Designing a nanobody against a bacterial four-helix bundle

The target is a bacterial four-helix bundle protein, possibly one domain of a larger chain. The site combines its N-terminal stretch, roughly F3 to E24, with a helix near its C-terminus.

Target sequence: MDFTKTKGFKDLIVWQKGYQLVLEIYKVTKSFPQEESYGLSQQMRRSAVSIPSNIAEGYGRRGNKEYRQFLSIAYGPRCELETQYYLSIDLGFSKSNEVLRSLMREVRAMLYRLINPTNS

Starting nanobody: QVQLVESGGGLVQAGGSLRLSCAASGRTSSIAAMGWFRQAPGKEREFVAVVFSIGGNTDYAHSVKGRFTISRDNAKNTVYLQMNSLKPEDTAVYYCAVNLGGGRISDPDYWGQGTQVTVSS

Backbone model:
């Protein structure tokens, strides 16, 4: 991915981490049982894609308030995805994956910080 | 809160190689990305390469792709830039840079003091 050709949302670290998270979710869900193609596999992919999509949408807004609103909208799917991932492990569809867990933690921390800037 | 120390710069003939190192110290636990920028005389500072803390993803400026390789030693909080097939237009001060998180790749949070790379023809 070429970060230097545009100063758009691809320059945002949280977007890059969200994008990588999507790629990891597609890898993980590729090995799910075929009967989950329209079940948990589809749900997890939808939740994952919503994260960088909402970050990019917020970047296109003019105000900091609107930007934070879309970051908040991205936070929901991030939490939803985490729940779905735990389910996939407990149902035996996947195993714990530290890269994926770390990406989810990073995205959560970055979104939280951007939504809730320090006011002292 | 993060100090960056570059090393490995110098004078090299065109076609040659150099390896730059940058060691990070201080509050390094929240580093999300480490990278290199460069500034030639009379020009704006430009992005060269970046490596992310998770997954080891990398990216490069178009002008150096295929010739430069960025890598990171997480245990040492050190980033390296292997520069091969150097050209006179690679002559610049090279700056190590760090992003803590939530920001932009193009606007790092911390900068090193820079190391000079001079490529003679």
């Amino acid at each position: 991915m070429d970060f230097t050709k545009t100063k758009g949302f691809k320059d945002l670290i949280v977007w890059q981490k969200g994008y990588q998270l999507v790629l990891e979710i597609y890898k993980v869900t590729k090995s799910f049982p075929q009967e989950e193609s329209y079940g948990l596999s589809q749900q997890m992919r939808r939740s994952a894609v919503s994260i960088p999509s909402n970050i990019a949408e917020g970047y296109g807004r003019r105000g900091n308030k609107e930007y934070r609103q879309f970051l908040s909208i991205a936070y929901g799917p991030r939490c939803e995805l985490e729940t779905q991932y735990y389910l996939s492990i407990d149902l035996g569809f996947s195993k714990s994956n530290e890269v994926l867990r770390s990406l989810m933690r990073e995205v959560r921390a970055m979104l939280y910080r951007l939504i809730n800037p320090t006011n002292s | 809160q993060v100090q960056l120390v570059e090393s490995g710069g110098g004078l090299v003939q065109a076609g040659g190689s150099l390896r730059l190192s940058c060691a990070a110290s201080g509050r390094t636990s929240s580093i999300a990305a480490m990278g290199w920028f460069r500034q030639a005389p009379g020009k704006e500072r430009e992005f060269v390469a970046v490596v992310f803390s998770i997954g080891g993803n990398t990216d490069y400026a178009h002008s150096v792709k295929g010739r430069f390789t960025i890598s990171r030693d997480n245990a040492k909080n050190t980033v390296y830039l292997q520069m091969n097939s150097l050209k006179p237009e690679d002559t610049a001060v090279y700056y190590c840079a760090v992003n803590l998180g939530g920001g932009r790749i193009s606007d790092p949070d911390y900068w090193g003091q820079g190391t000079q790379v001079t490529v003679s023809s």

Residues are numbered sequentially along each chain, not by an antibody scheme. All structures and outcomes are computed, with each effect judged from a predicted interface and nothing measured in a lab. Each round makes substitutions in the best nanobody so far, called the parent, and is compared with it.

Problem 1. Would D59Y, in CDR2, make the binder better?

Solution. Probably not; it looks worse. The binder's D59 rests against the target's F3. Tyrosine might seem a natural partner for that ring, but the variant cannot be docked with confidence, perhaps because a bulky, rigid side chain does not fit here. The parent stays.

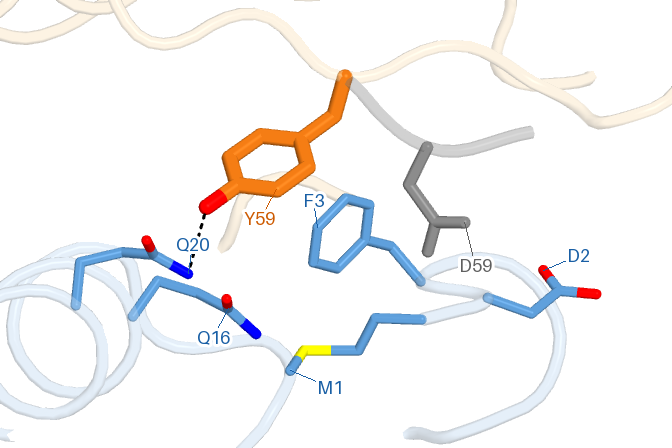
D59Y near the target's F3 and Q16, with the old side chain gray, the new one orange and target residues blue. Here and below, any dashes link polar atoms that lie close in one sampled model; the text follows the consensus of the predictions, so the two can differ.

Problem 2. Is the G101D variant, altered in CDR3, predicted to bind more strongly or more weakly than the parent?

Solution. More weakly. The binder's G101 only grazes the target's M110 and R113. Aspartate could in principle pair with the arginine, yet this substitution alone yields no reliable pose, and the contacts do not say why. It is set aside.

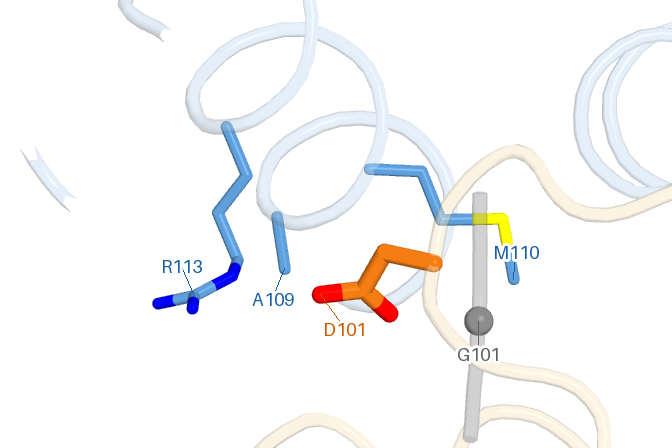
G101D with the target's A109, M110 and R113.

Problem 3. Would you expect D59M, in CDR2, to loosen the binder's hold?

Solution. No, the predicted hold tightens. Methionine lies against the target's F3, as aspartate did. The likely advantage is a nonpolar chain beside the ring in place of a charge, with a flexibility that tyrosine lacks. D59M is carried forward.

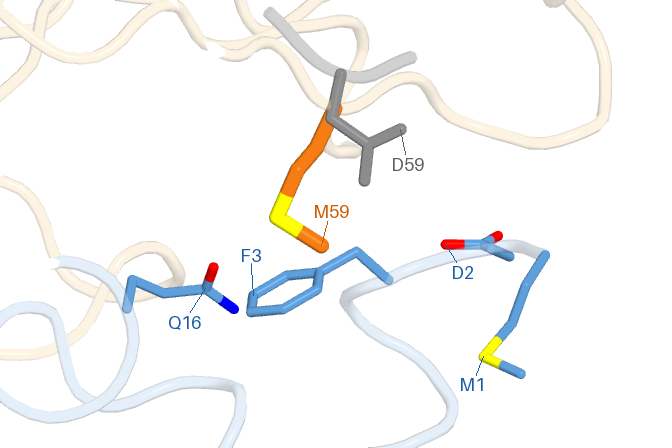
D59M with the target's D2, F3 and Q16.

Problem 4. Would A32N, in CDR1, improve the binder?

Solution. Probably not; it looks far worse. The binder's A32 sits just within reach of the target's I13, K17, E106 and M110. With asparagine there, no convincing complex emerges. The larger, polar group may be hard to accommodate with the surrounding loops as they stand. The parent is kept.

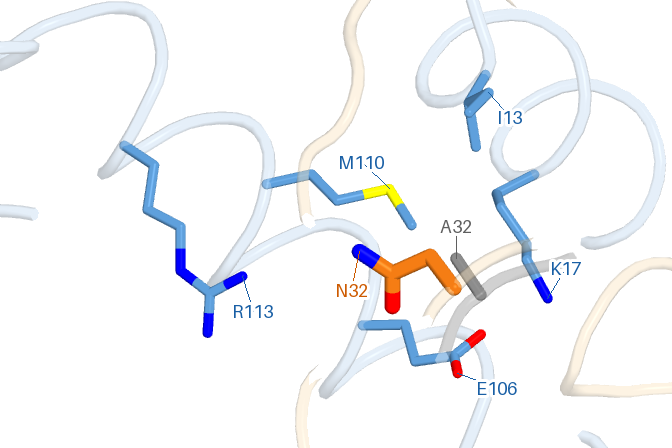
A32N among the target's I13, K17, E106 and M110.

Problem 5. Is the I105V variant, altered in CDR3, a stronger or weaker binder in the prediction?

Solution. Much weaker. The binder's I105 nestles against the target's F3, D11 and Q16, while its backbone hydrogen-bonds to D11. Valine is only one carbon smaller, but the pose becomes uncertain, suggesting that isoleucine's full reach helps seat the loop. I105 stays.

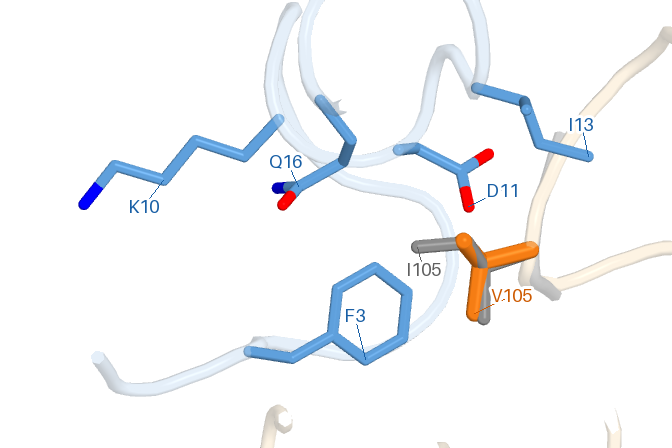
I105V with the target's F3, D11 and Q16.

Problem 6. Would you expect S106E, in CDR3, to weaken the binder's grip?

Solution. Yes, the modelled grip loosens greatly. The binder's S106 hydrogen-bonds to the target's D11 through both backbone and side chain. Glutamate removes the hydroxyl donor and brings a negative charge toward another, which plausibly explains why no dependable pose is found. It is dropped.

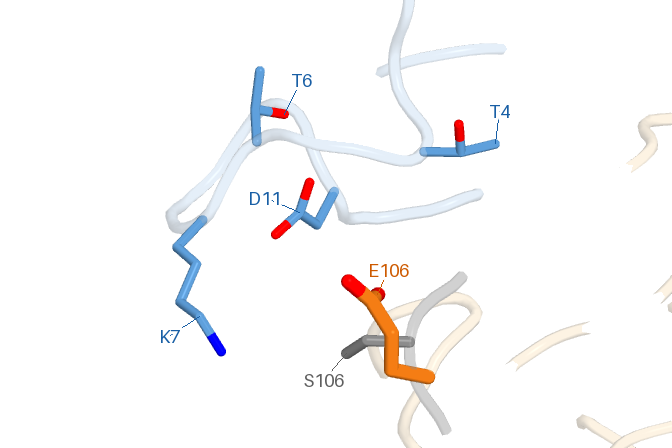
S106E with the target's T4, K7 and D11.

Problem 7. Would S106D, at the same position, make the binder better?

Solution. Probably not; this too looks far worse, with no trustworthy placement. Aspartate is shorter than glutamate but equally unable to donate serine's hydrogen bond to the target's D11. Charge and the missing donor therefore seem to matter more than length. S106 remains.

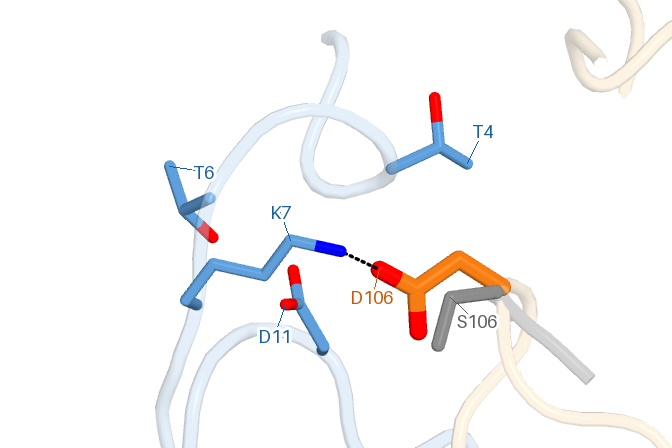
S106D beside the target's K7 and D11.

Problem 8. Is the I105Q variant, altered in CDR3, predicted to be stronger or weaker than the parent?

Solution. Weaker. Glutamine keeps the backbone-to-backbone bond with the target's D11 but loses isoleucine's packing against F3, D11 and Q16. The pose shifts: the binder's F52 leaves the target's Q16, and the binder's R104 loses its packing and salt bridge with D11. The binder's I54 newly meets the target's R105, evidently too little compensation. A polar amide seems a poor substitute for isoleucine, which is retained.

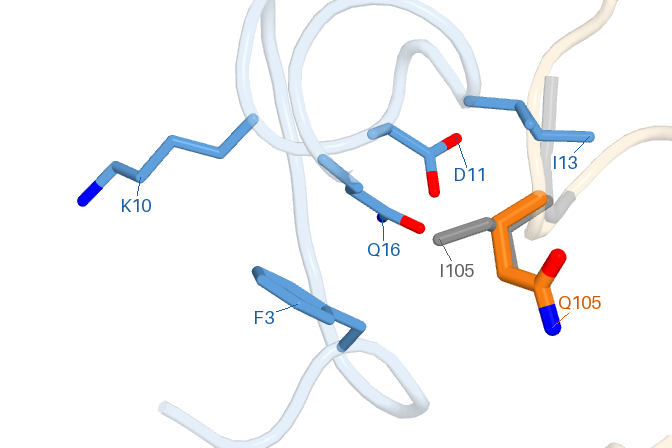
I105Q with the target's F3, D11 and Q16.

Problem 9. Would you expect A32N in CDR1, together with L100R and G101D in CDR3, to loosen the hold?

Solution. No, the predicted hold tightens. Where alanine made only glancing contact, the binder's N32 lies against the target's I13, hydrogen-bonds to E106 and reaches K17 through a backbone hydrogen bond. The binder's D101 just brushes the target's R113, and position 100 has no consistent target contact before or after.

A32N and G101D each fare worse alone, so their effects appear to depend on context. L100R may reshape the loop, but it is never tried alone and no single substitution can take the credit. All three are carried forward.

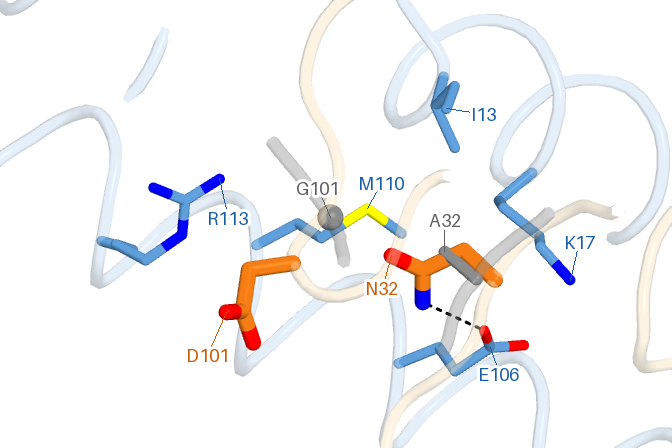
A32N and G101D with the target's I13, K17, E106 and R113.

Problem 10. Would S53N, in CDR2, make the binder better?

Solution. Probably, yes. In the parent, the binder's S53 hydrogen-bonds to the target's K17. Asparagine bonds to both K17 and E106. Its amide can accept from lysine while donating to glutamate, which likely suits this spot between opposite charges. S53N joins the parent.

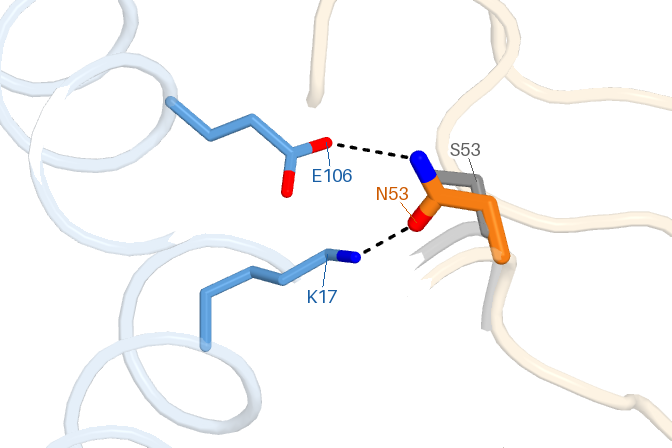
S53N with the target's K17 and E106.

Problem 11. Is a variant with N32K in CDR1 and D101S and I105F in CDR3 predicted to be stronger or weaker?

Solution. Far weaker, and its placement is unreliable. In the parent, the binder's N32 bonds to the target's E106 and touches M110, the binder's D101 now forms a salt bridge with R113, and the binder's I105 sits against F3 and D11. Lost polar partners or crowding by phenylalanine could be responsible, but the effects cannot be separated. None is kept.

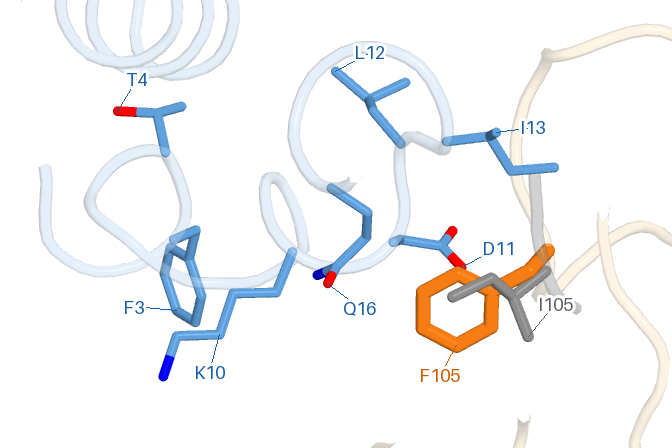
I105F with the target's F3, D11, I13 and Q16.

Problem 12. Would you expect F52Y in CDR2, with I105L and S106R in CDR3, to loosen the hold?

Solution. Yes, the computed hold loosens sharply, and no clear pose survives. In the parent, the binder's F52 covers the target's I13 and Q16, while its I105 and S106 grip D11 and touch F3 and T4, respectively. An added hydroxyl, altered branching and a long cation could each disturb that fit, so the blame is unassigned. The parent stands.

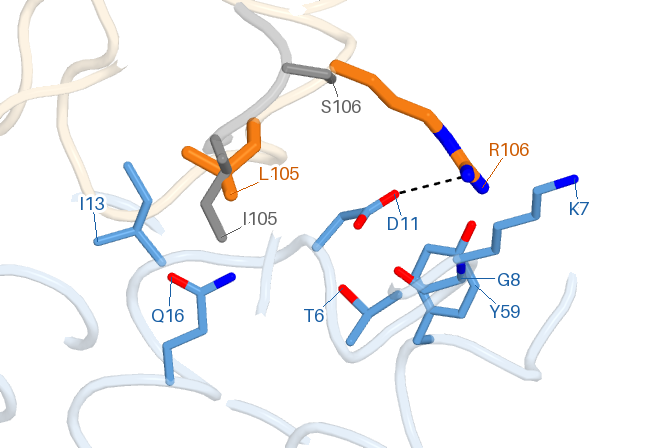
I105L and S106R with the target's K7, D11, I13 and Q16.

Problem 13. Would F52A, in CDR2, improve the binder?

Solution. Probably not; it looks far worse. Alanine removes the ring that lies over the target's I13 and Q16, and the variant has no credible docking. A methyl group presumably cannot supply the same buried surface. F52 stays.

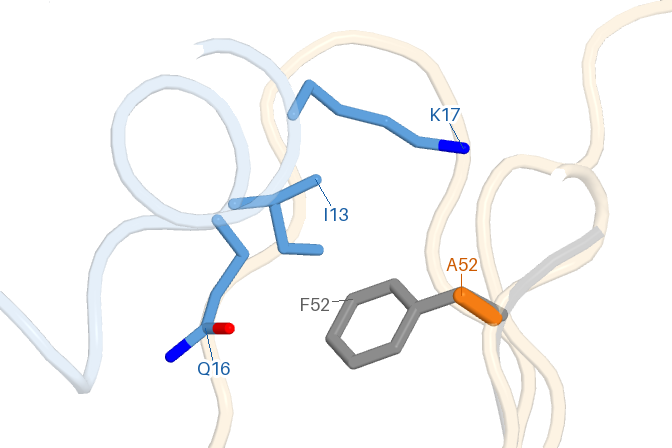
F52A laid onto the parent's pose, with the target's I13, Q16 and K17.

Problem 14. Is the G55V variant, altered in CDR2, a stronger or weaker binder in the prediction?

Solution. Stronger. Glycine hardly reaches the target's Q20, whereas valine settles against it. Binder neighbors gain too: N53 adds a backbone hydrogen bond with the target's K17, I54 packs against E106, and N57 against Q20. Valine seems to fill spare room and steady the loop. G55V is carried forward.

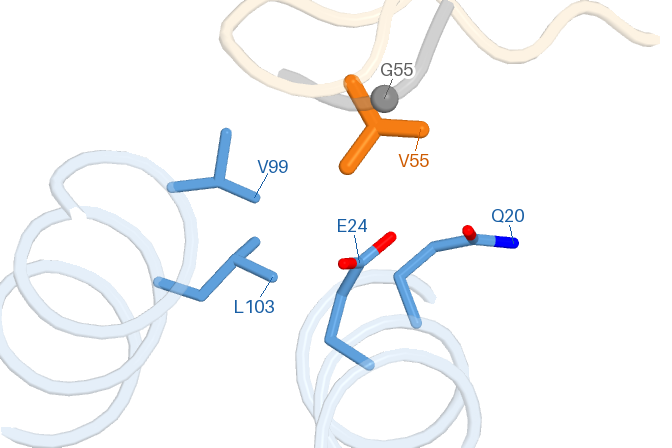
G55V with the target's Q20, E24, V99 and L103.

Problem 15. Would you expect R104F, in CDR3, to weaken the grip?

Solution. Yes, the predicted grip is far looser. The binder's R104 lies along the target's D11, L12 and Y59, forming a salt bridge with D11 and a hydrogen bond with Y59. Phenylalanine offers bulk but neither polar interaction, a likely reason the pose is left in doubt. R104 is retained.

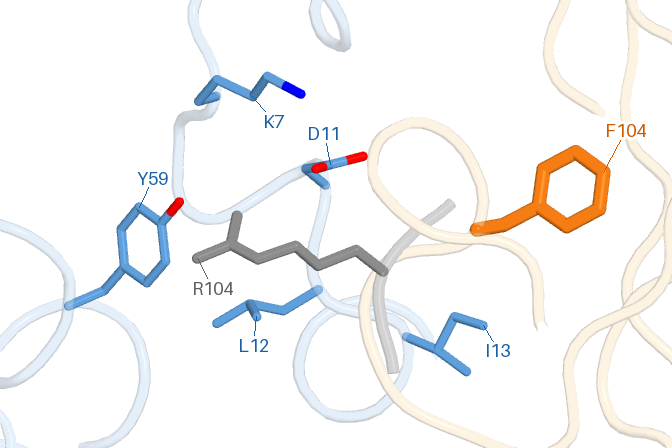
R104F laid onto the parent's pose, with the target's D11, L12 and Y59.

Problem 16. Would N99L, in CDR3, make the binder better?

Solution. Probably not; it looks far worse. Leucine touches the target's I13 just as asparagine does, but the binder's F52 loses I13 and its N53 loses the backbone bond with the target's K17. Asparagine may help position the neighboring loop, though these changes only partly explain so large a drop. N99 stays.

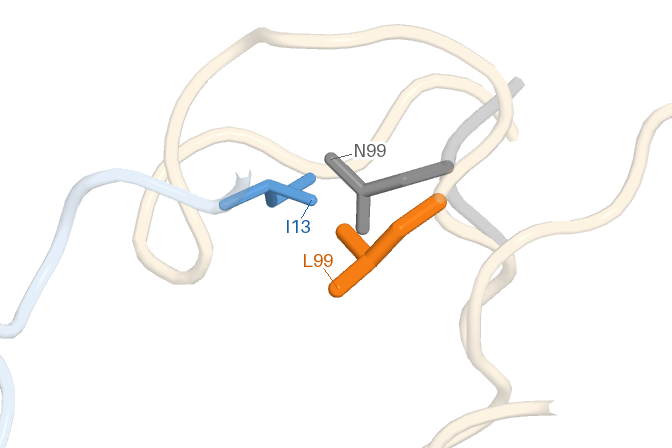
N99L beside the target's I13.

Problem 17. Is the N53R variant, altered in CDR2, predicted to be stronger or weaker than the parent?

Solution. Weaker. Arginine keeps the backbone bond with the target's K17 and forms a salt bridge with E106, but gives up asparagine's side-chain bond to K17. Elsewhere, the binder's N32 gains a bond to K17 and its D101 a salt bridge with R113, while its N32 and R104 lose packing against the target's M110 and Y59, respectively. Despite the new charge pairs, a compact neutral bridge appears to fit better. N53 remains.

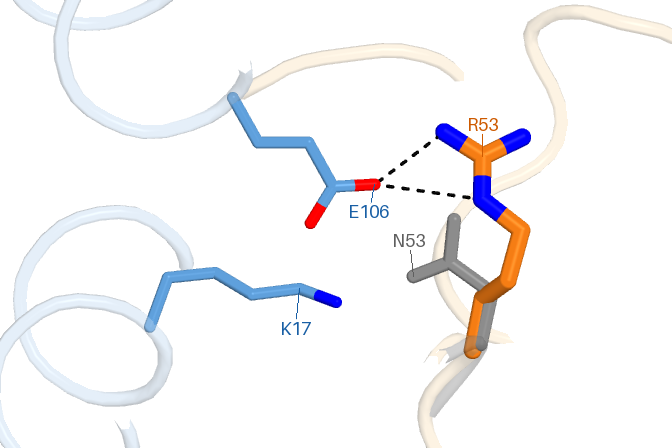
N53R with the target's K17 and E106.

Problem 18. Would you expect G102P, in CDR3, to loosen the hold?

Solution. Yes, it loosens in the model. Glycine only skims the target's I13 and M110, while proline presses against M110, R113 and L114. However, the binder's N32 loses its bond to the target's E106, and its N53 the backbone bond with K17. Proline's rigid ring may gain local packing at the expense of the wider fit. G102 stays.

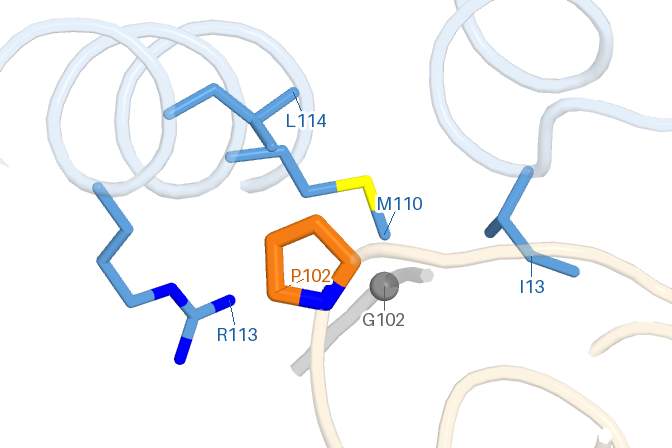
G102P with the target's I13, M110, R113 and L114.

The best design overall comes from round 14 and carries A32N, S53N, G55V, D59M, L100R and G101D. It is predicted to be far better than the start, with a confidently modelled interface.

Final nanobody: QVQLVESGGGLVQAGGSLRLSCAASGRTSSINAMGWFRQAPGKEREFVAVVFNIVGNTMYAHSVKGRFTISRDNAKNTVYLQMNSLKPEDTAVYYCAVNRDGGRISDPDYWGQGTQVTVSS

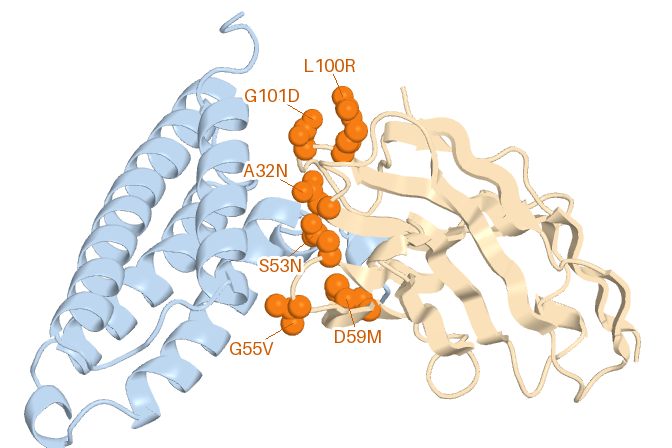
The final complex, with the target pale blue, the binder pale orange and side chains that differ from the start as orange spheres.

The predictions favor a binder whose CDR3 closely fits the target's D11 and I13. That means backbone hydrogen bonds from binder positions 103, 105 and 106, arginine at 104 for the target's D11 and Y59, isoleucine at 105 against F3 and Q16, and serine's small hydroxyl at 106. Around the target's I13, they favor the binder's aromatic F52 and polar N99.

In CDR2, they favor flexible, nonpolar methionine at 59 beside the target's F3, valine at 55 against Q20, and asparagine at 53 bridging K17 and E106. The binder's I54 and framework F47 add packing, though neither is varied. Its N32, facing the target's E106 and M110, and D101, facing R113, are favored only as a set with R100.

The predictions argue against acids at binder position 106, smaller or polar replacements at 105, and removing the ring at 52 or the charge at 104. They also disfavor tyrosine at 59, leucine at 99, arginine at 53 and proline at 102. A new contact appears worthwhile only when the surrounding fit survives it.